A tryptophan, with its broad two-ring side chain, sits on a helix of our target, a single-stranded DNA-binding protein from Ruminococcus. Around it lie charged and nonpolar residues, and the binder that meets them is a nanobody. All structures and binding effects here come from computation, and none has been measured.

Target sequence: MLNKFMVTGRLTADPEIQTKGESRLCKFTIACDRPKRKGEENPETDFFNCTAWNRNADMIVDWFGKGDMVTLVGAVHINRFEKDGQKRSSTEVKVEEIHFNGGKKRENTAPTDSGYDNPYAGTEDDPLF

Starting nanobody: QVQLQESGGGLVQPGGSLRLSCAASGDDILILSAGWYRQAPGHQRELVAVKKGRRDADYTESVKGRFTISRDNARKMVYLQMNSLKPEDTAVYYCNADLALDYTISEDEYDYWGQGTQVTVSS

Modelled complex:
Amino acid sequence: MLNKFMVTGRLTADPEIQTKGESRLCKFTIACDRPKRKGEENPETDFFNCTAWNRNADMIVDWFGKGDMVTLVGAVHINRFEKDGQKRSSTEVKVEEIHFNGGKKRENTAPTDSGYDNPYAGTEDDPLF
Amino acid sequence: QVQLQESGGGLVQPGGSLRLSCAASGDDILILSAGWYRQAPGHQRELVAVKKGRRDADYTESVKGRFTISRDNARKMVYLQMNSLKPEDTAVYYCNADLALDYTISEDEYDYWGQGTQVTVSS
Repeated sequence: MLNKFMVTGRLTADPEIQTKGESRLCKFTIACDRPKRKGEENPETDFFNCTAWNRNADMIVDWFGKGDMVTLVGAVHINRFEKDGQKRSSTEVKVEEIHFNGGKKRENTAPTDSGYDNPYAGTEDDPLF
Repeated sequence: QVQLQESGGGLVQPGGSLRLSCAASGDDILILSAGWYRQAPGHQRELVAVKKGRRDADYTESVKGRFTISRDNARKMVYLQMNSLKPEDTAVYYCNADLALDYTISEDEYDYWGQGTQVTVSS
């Protein structure tokens, strides 16, 4: 059956990699702003919980951090479980493709009071593009 | 067709320096990871340095502190700065890279190699 989801958004935190058996796993969340409605000061934001495995997990951790924009293609998975005696579900995007958002990304210019560095802000020899 | 081309090799005295360059030819590509390997006559090819994403580079022990790998995706270049060269560093050096085609990363991996450049450190 067709199950495809595509989104462009920004990571909400620096991603971390986990080992699960012989596999590597990266769970991360991206923020996607909706278009502003007339009279709104700030857009509504959707948050998508994403899961990447193996090569895709490595690439997320190696290339992206808090605030970085990414375009993902994946499948939506709805996981069912029980917590405190109650049935619950969670929605995740299983990452299948990672797209860079083209063009040169210049230097990190914002104050860093959030506590995380932009992983594309680094040495002069490793710009975004 | 995507190709890697090394340059910057040559003859150098012990204690000297060289900068190897590796140019990735092609449109709309991104160098995801890159490495330098070397092979001396009668020996197996060995890893020298590897750069994955924006993470710190890893080096084989014999070159730590002397060699520096870097990547410039704006110019589609990978470099190896080799300082304090020793006769034991004499080898053919090969560039290796994993590339994103059309700025896309997928489960498929592309593994590209250059033709090599000779580095000779005379005693």

Residues are numbered sequentially along each chain, not by an antibody scheme. At the start, the binder's CDR1 and CDR2 loops reach the target's helical Met59, Asp62 and Trp63. CDR3 runs along target residues 98 to 100 and also meets the target's Arg55. Each variant is compared with the baseline, the best design up to that point.

## Position 105, valine

Problem: Does valine in place of the binder's Ile105 strengthen its predicted hold on the target?

Solution: Yes, predicted binding strengthens. Like isoleucine, valine rests against the target's Met59, Ile98 and Phe100 and pairs its backbone with Ile98. The pose shifts, and it also touches the target's Arg55, so the shorter side chain may let CDR3 settle more snugly. Val105 joins the baseline.

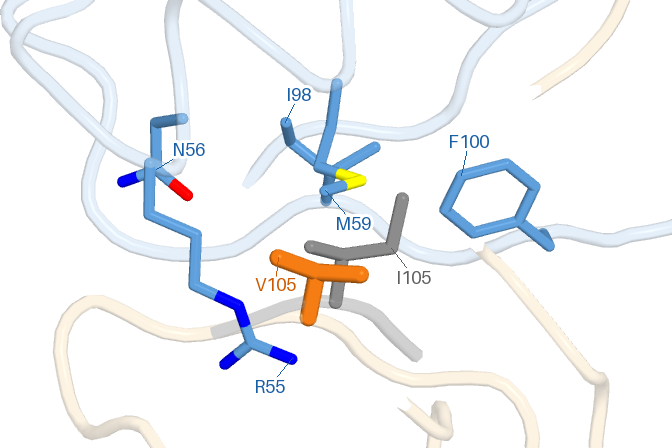
Valine in place of Ile105 near target Arg55, Met59, Ile98 and Phe100, with the old side chain gray, the new one orange and target residues blue. Here and below, any dashes link polar atoms that lie close in one sampled model; the text follows the consensus of the predictions, so the two can differ.

## Position 104, isoleucine

Problem: Tell me whether isoleucine in place of the binder's Thr104 affects predicted binding.

Solution: It seems to: modelled binding improves. Threonine touches and hydrogen-bonds to the target's His99. Isoleucine gives up that bond but, in a shifted pose, lies against both His99 and Glu97. The extra nonpolar contact probably outweighs the loss, and Ile104 is kept.

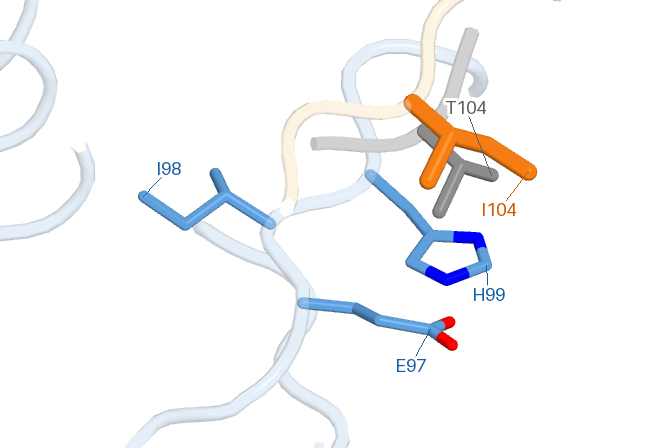
Isoleucine in place of Thr104, beside target Glu97, Ile98 and His99.

## Position 32, valine

Problem: Does valine in place of the binder's Leu32 weaken the computed interaction?

Solution: No, the interaction is predicted to tighten. Both residues nestle against the target's Met59, Trp63 and Phe100, with a backbone hydrogen bond to Trp63. The unchanged contacts leave the gain unexplained. Val32 is carried forward.

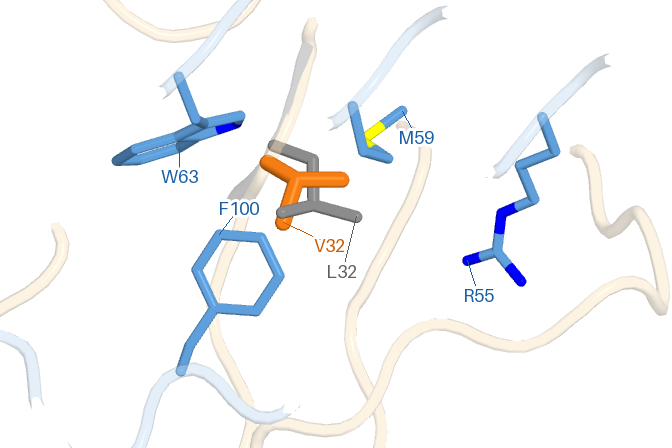
Valine in place of Leu32, with target Met59, Trp63 and Phe100.

## Position 108, glutamate

Problem: Does glutamate in place of the binder's Asp108 strengthen the modelled grip?

Solution: No, predicted binding stays roughly where it was. Although the pose moves, this CDR3 residue still bonds to the target's Arg55 through its backbone, which either side chain allows. The baseline keeps Asp108.

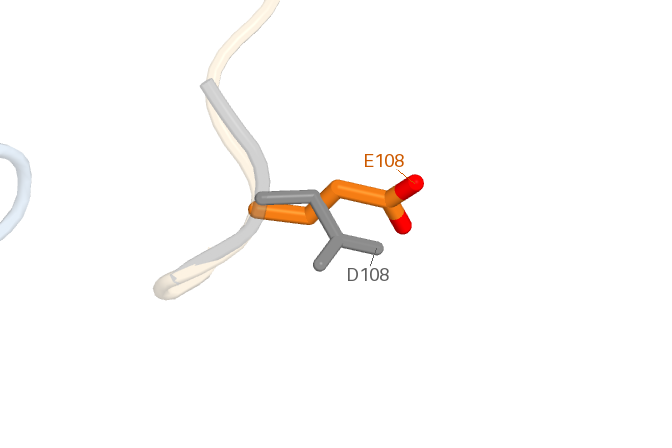
Glutamate in place of Asp108, with the old binder laid onto the new pose and no target residue close enough to draw.

## Position 55, lysine

Problem: Tell me whether lysine in place of the binder's own Arg55, in CDR2, affects computed binding.

Solution: It doesn't appear to, in the model. Lysine preserves the salt bridge to the target's Asp62 and adds contact with Val61, while binder Ala100 now touches target Phe100. Either positive side chain seems to serve, and arginine stays.

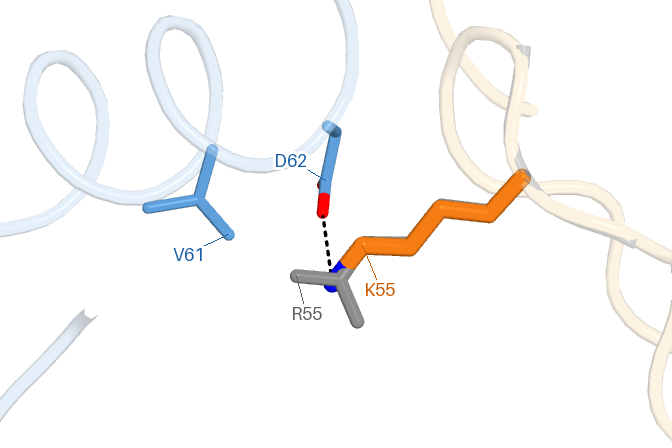
Lysine in place of binder Arg55 near target Val61 and Asp62, with the old binder laid onto the new pose.

## Position 104, leucine

Problem: Does leucine in place of the binder's Ile104 weaken the predicted interaction?

Solution: Yes, the modelled interaction weakens sharply. Leucine still touches the target's Glu97 and His99, and the shifted pose even brings binder Leu30 against target Trp63, so contacts alone do not explain it. Threonine and isoleucine both branch next to the backbone, which may favor the extended shape CDR3 takes along the target's strand. Ile104 remains.

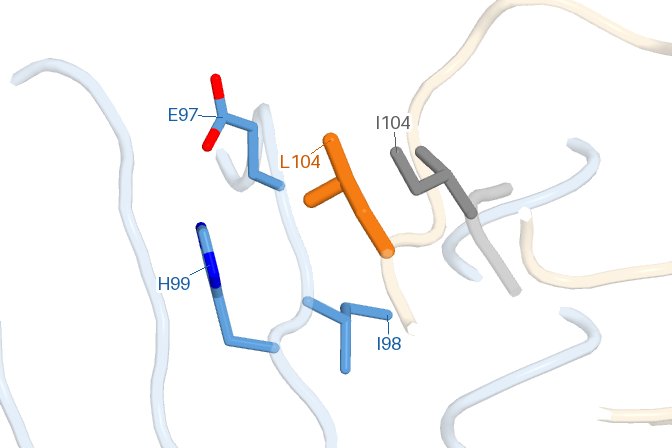
Leucine in place of Ile104, beside target Glu97, Ile98 and His99.

## Position 105, aspartate

Problem: Does aspartate in place of the binder's Val105 strengthen predicted binding?

Solution: No, computed binding gets much weaker, and no reliable pose emerges. Valine sits against the target's Arg55, Met59 and Phe100. Even with arginine nearby, shielding a negative charge from water among those nonpolar neighbors is probably costly. Valine stays.

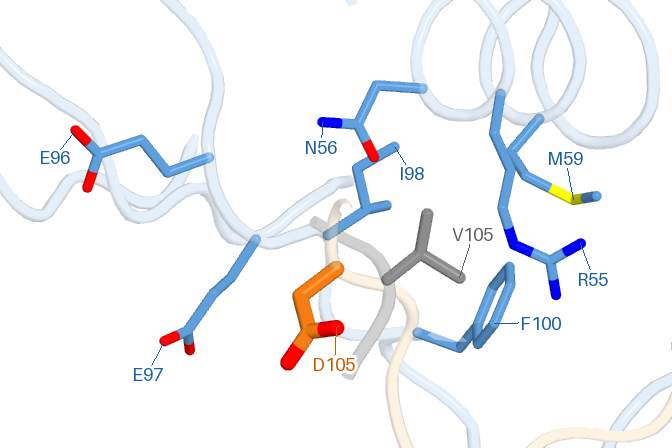
Aspartate in place of Val105, with target Arg55, Met59, Ile98 and Phe100.

## Position 105, lysine

Problem: Tell me whether lysine in place of the binder's Val105 affects modelled binding.

Solution: It seems to: predicted binding weakens greatly, and the binder's placement becomes uncertain. Lysine brings a long, positive side chain to valine's spot by the target's Met59, Phe100 and Arg55. This patch apparently suits neither sign of charge, and the baseline is unchanged.

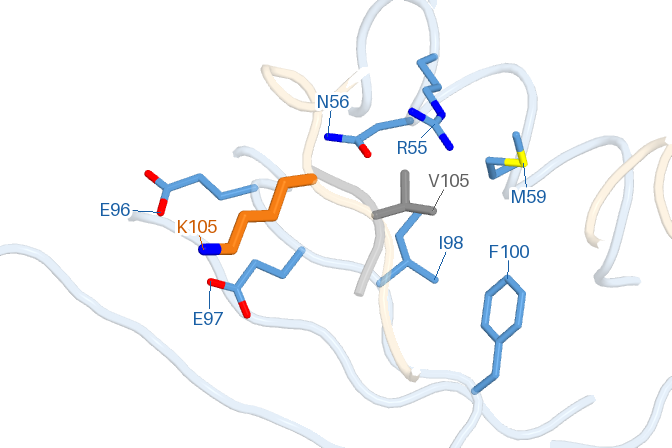
Lysine in place of Val105, with target Arg55, Met59, Ile98 and Phe100.

## Position 54, tyrosine

Problem: Does tyrosine in place of the binder's Arg54 weaken the computed interaction?

Solution: Yes, the predicted interaction is far weaker. Tyrosine keeps this CDR2 residue's backbone bond to the target's Asp62 and its contact with Trp63. In a shifted pose it also touches Pro127 and Leu128 in the target's tail, bonding to the latter's backbone, while binder Arg71 and Asn73 engage target Asp125 and Asp126. More contacts need not help, and losing a positive charge near so many acidic residues may matter more. Arg54 stays.

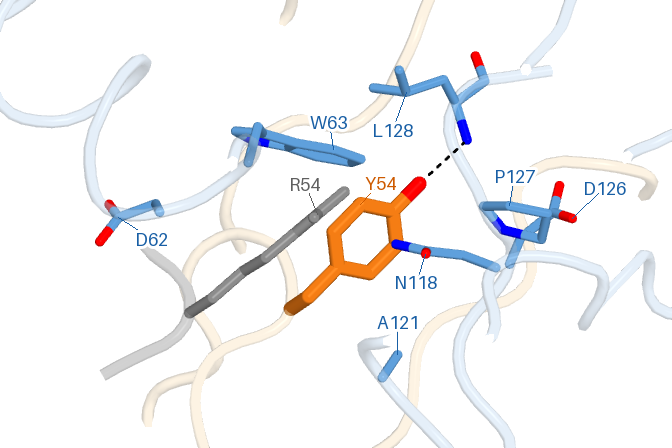
Tyrosine in place of Arg54, with target Asp62, Trp63, Pro127 and Leu128.

## Position 33, aspartate

Problem: Does aspartate in place of the binder's Ser33 strengthen its predicted hold?

Solution: No, modelled binding gets weaker. Serine only grazes the target's Met59 and Asp62, whereas aspartate puts a like charge near Asp62. Repulsion may explain why binder Val32 loses its bond to target Trp63, and why both Val32 and binder Tyr103 lose their packing against target Phe100. Serine is retained.

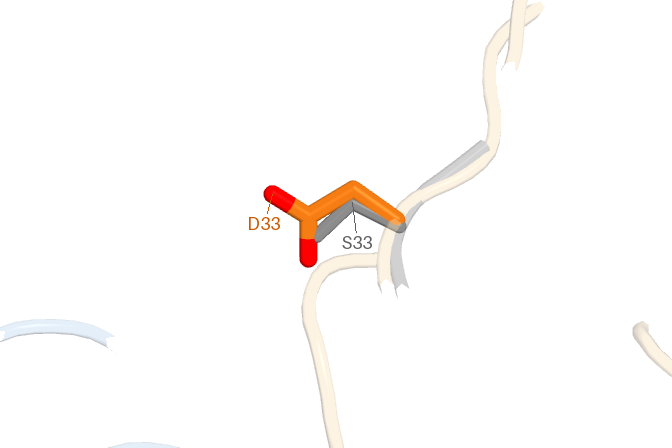
Aspartate in place of Ser33, with the old binder laid onto the new pose and no target residue near enough to show.

## Position 52, arginine

Problem: Tell me whether arginine in place of the binder's Lys52 affects predicted binding.

Solution: Computationally, it doesn't appear to. Both positive side chains merely brush the target's Asp62 from CDR2. As the pose shifts, target Phe100 gains packing from binder Ala100 and loses it from Tyr103, perhaps an even trade. Lys52 remains.

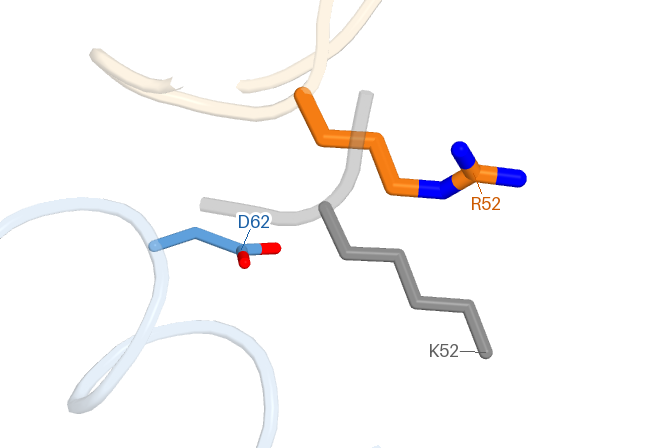
Arginine in place of Lys52, near target Asp62.

## Position 99, phenylalanine

Problem: Does phenylalanine in place of the binder's Leu99 weaken the modelled interaction?

Solution: No, the predicted interaction tightens. Either residue reaches the target's Arg55 only through a backbone hydrogen bond, so the ring may act indirectly by shaping CDR3. Binder Ala100 comes to rest on target Phe100, but that contact has appeared before without benefit. Phe99 enters the baseline.

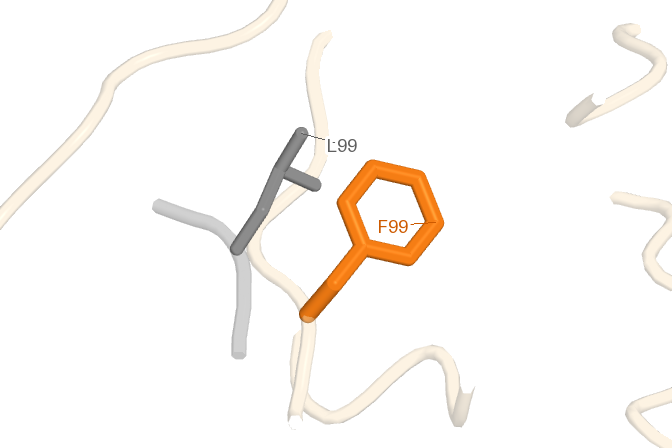
Phenylalanine in place of Leu99, with no target residue close enough to draw.

## Position 98, lysine

Problem: Does lysine in place of the binder's Asp98 strengthen computed binding?

Solution: No, predicted binding gets far weaker, with no dependable pose. Aspartate forms a salt bridge from CDR3 to the target's Arg55, and reversing its charge presumably turns attraction into repulsion. Asp98 stays.

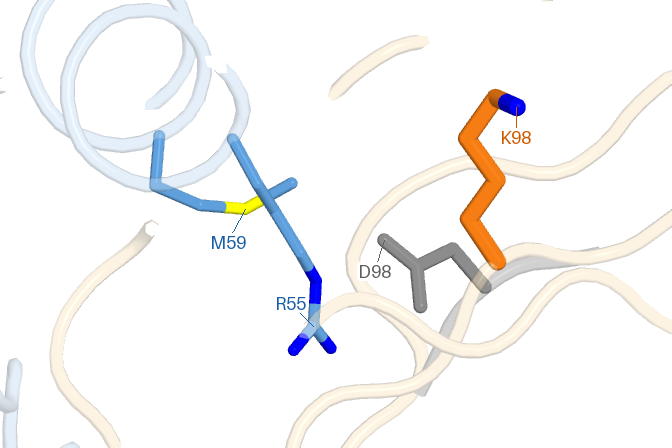
Lysine in place of Asp98 near target Arg55 and Met59, with the variant laid onto the earlier design's pose.

## Position 105, histidine

Problem: Tell me whether histidine in place of the binder's Val105 affects modelled binding.

Solution: It seems to: predicted binding drops steeply, and the pose is left in doubt. Histidine's polar ring probably fits poorly where valine meets the target's Arg55, Met59 and Phe100. Together with the earlier variants, this suggests a need for something small and nonpolar. Valine remains.

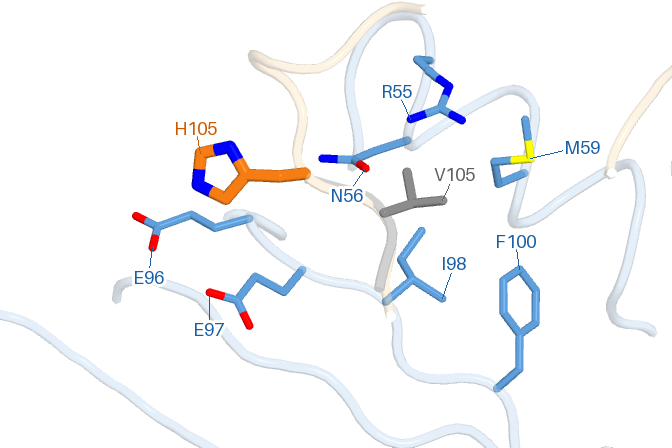
Histidine in place of Val105, with target Arg55, Met59, Ile98 and Phe100.

## Position 99, tryptophan

Problem: Does tryptophan in place of the binder's Phe99 weaken the computed interaction?

Solution: Yes, it weakens the predicted interaction. The backbone bond to the target's Arg55 survives, but the pose shifts. Phenylalanine may supply just enough bulk to support the loop and tryptophan too much, though the contacts cannot settle this. Phe99 is kept.

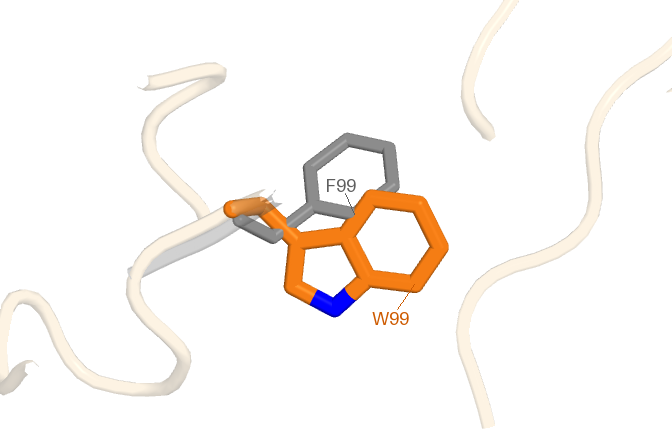
Tryptophan in place of Phe99, with the old binder laid onto the new pose and no target residue within drawing range.

## Position 31, proline

Problem: Does proline in place of the binder's Ile31 strengthen the modelled grip?

Solution: No, predicted binding gets much weaker. Both residues only skim the target's Trp63, but the binder's framework Arg71 loses its contact with that tryptophan. Proline restricts the backbone and may distort CDR1 beside Val32. Isoleucine stays.

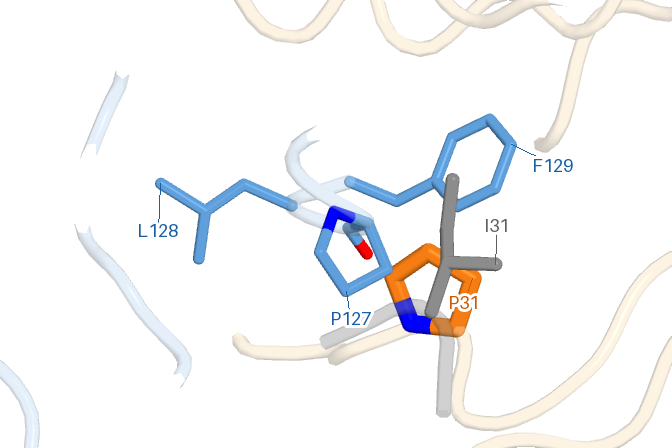
Proline in place of Ile31, with target Pro127, Leu128 and Phe129.

## Position 54, tyrosine alongside Phe99

Problem: Tell me whether tyrosine in place of the binder's Arg54 affects predicted binding now that the baseline carries Phe99.

Solution: It seems to: computed binding weakens, though less severely than before. Tyrosine preserves the contacts with the target's Asp62 and Trp63 and, in a shifted pose, bonds to the backbone of target Asp126 and Leu128. These tail contacts again seem a poor exchange for arginine, which is retained.

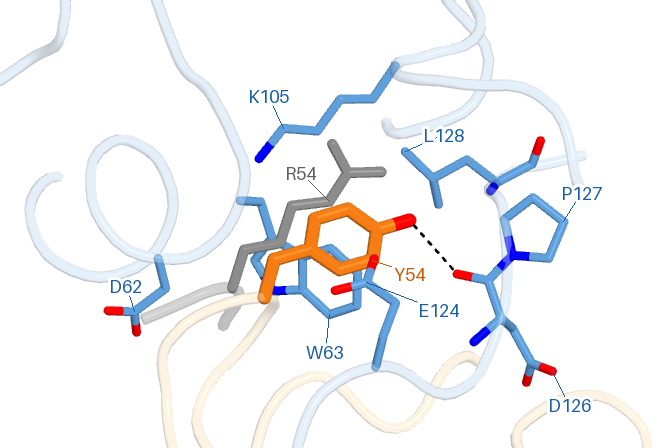
Tyrosine in place of Arg54, with target Asp62, Trp63, Asp126 and Leu128.

## What this target wants

The best design carries four mutations: Val32, Phe99, Ile104 and Val105. It is predicted to bind far better than the starting nanobody, with moderate confidence in the modelled interface.

Final nanobody: QVQLQESGGGLVQPGGSLRLSCAASGDDILIVSAGWYRQAPGHQRELVAVKKGRRDADYTESVKGRFTISRDNARKMVYLQMNSLKPEDTAVYYCNADFALDYIVSEDEYDYWGQGTQVTVSS

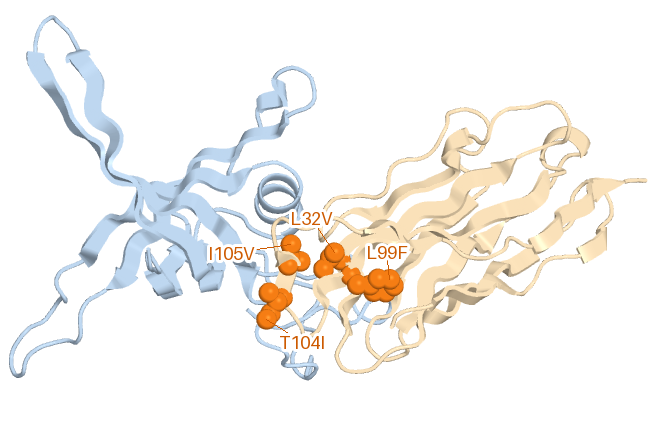
The whole final complex, with the target pale blue, the binder pale orange and the side chains that differ from the start as orange spheres.

The predictions favor compact nonpolar side chains against the target's Met59, Trp63 and Phe100, with valine at binder positions 32 and 105. They favor isoleucine at 104, facing target Glu97 and His99, between the backbone bonds that binder Tyr103 and Val105 make to target Phe100 and Ile98. Phenylalanine is preferred at binder position 99, probably for loop support.

Around this core, they favor matched charges. Binder Asp98 pairs with target Arg55, while arginine or lysine at binder positions 52 and 55 faces target Asp62, with Arg54 alongside. Binder Glu107 and Glu109 also form salt bridges with target Lys94 and Arg24, though neither was varied.

The predictions argue against charged or polar side chains at binder position 105, and against like charges facing the target's Arg55 or Asp62. They also disfavor proline at 31, leucine at 104, tryptophan at 99 and tyrosine at 54, even when the change adds contacts.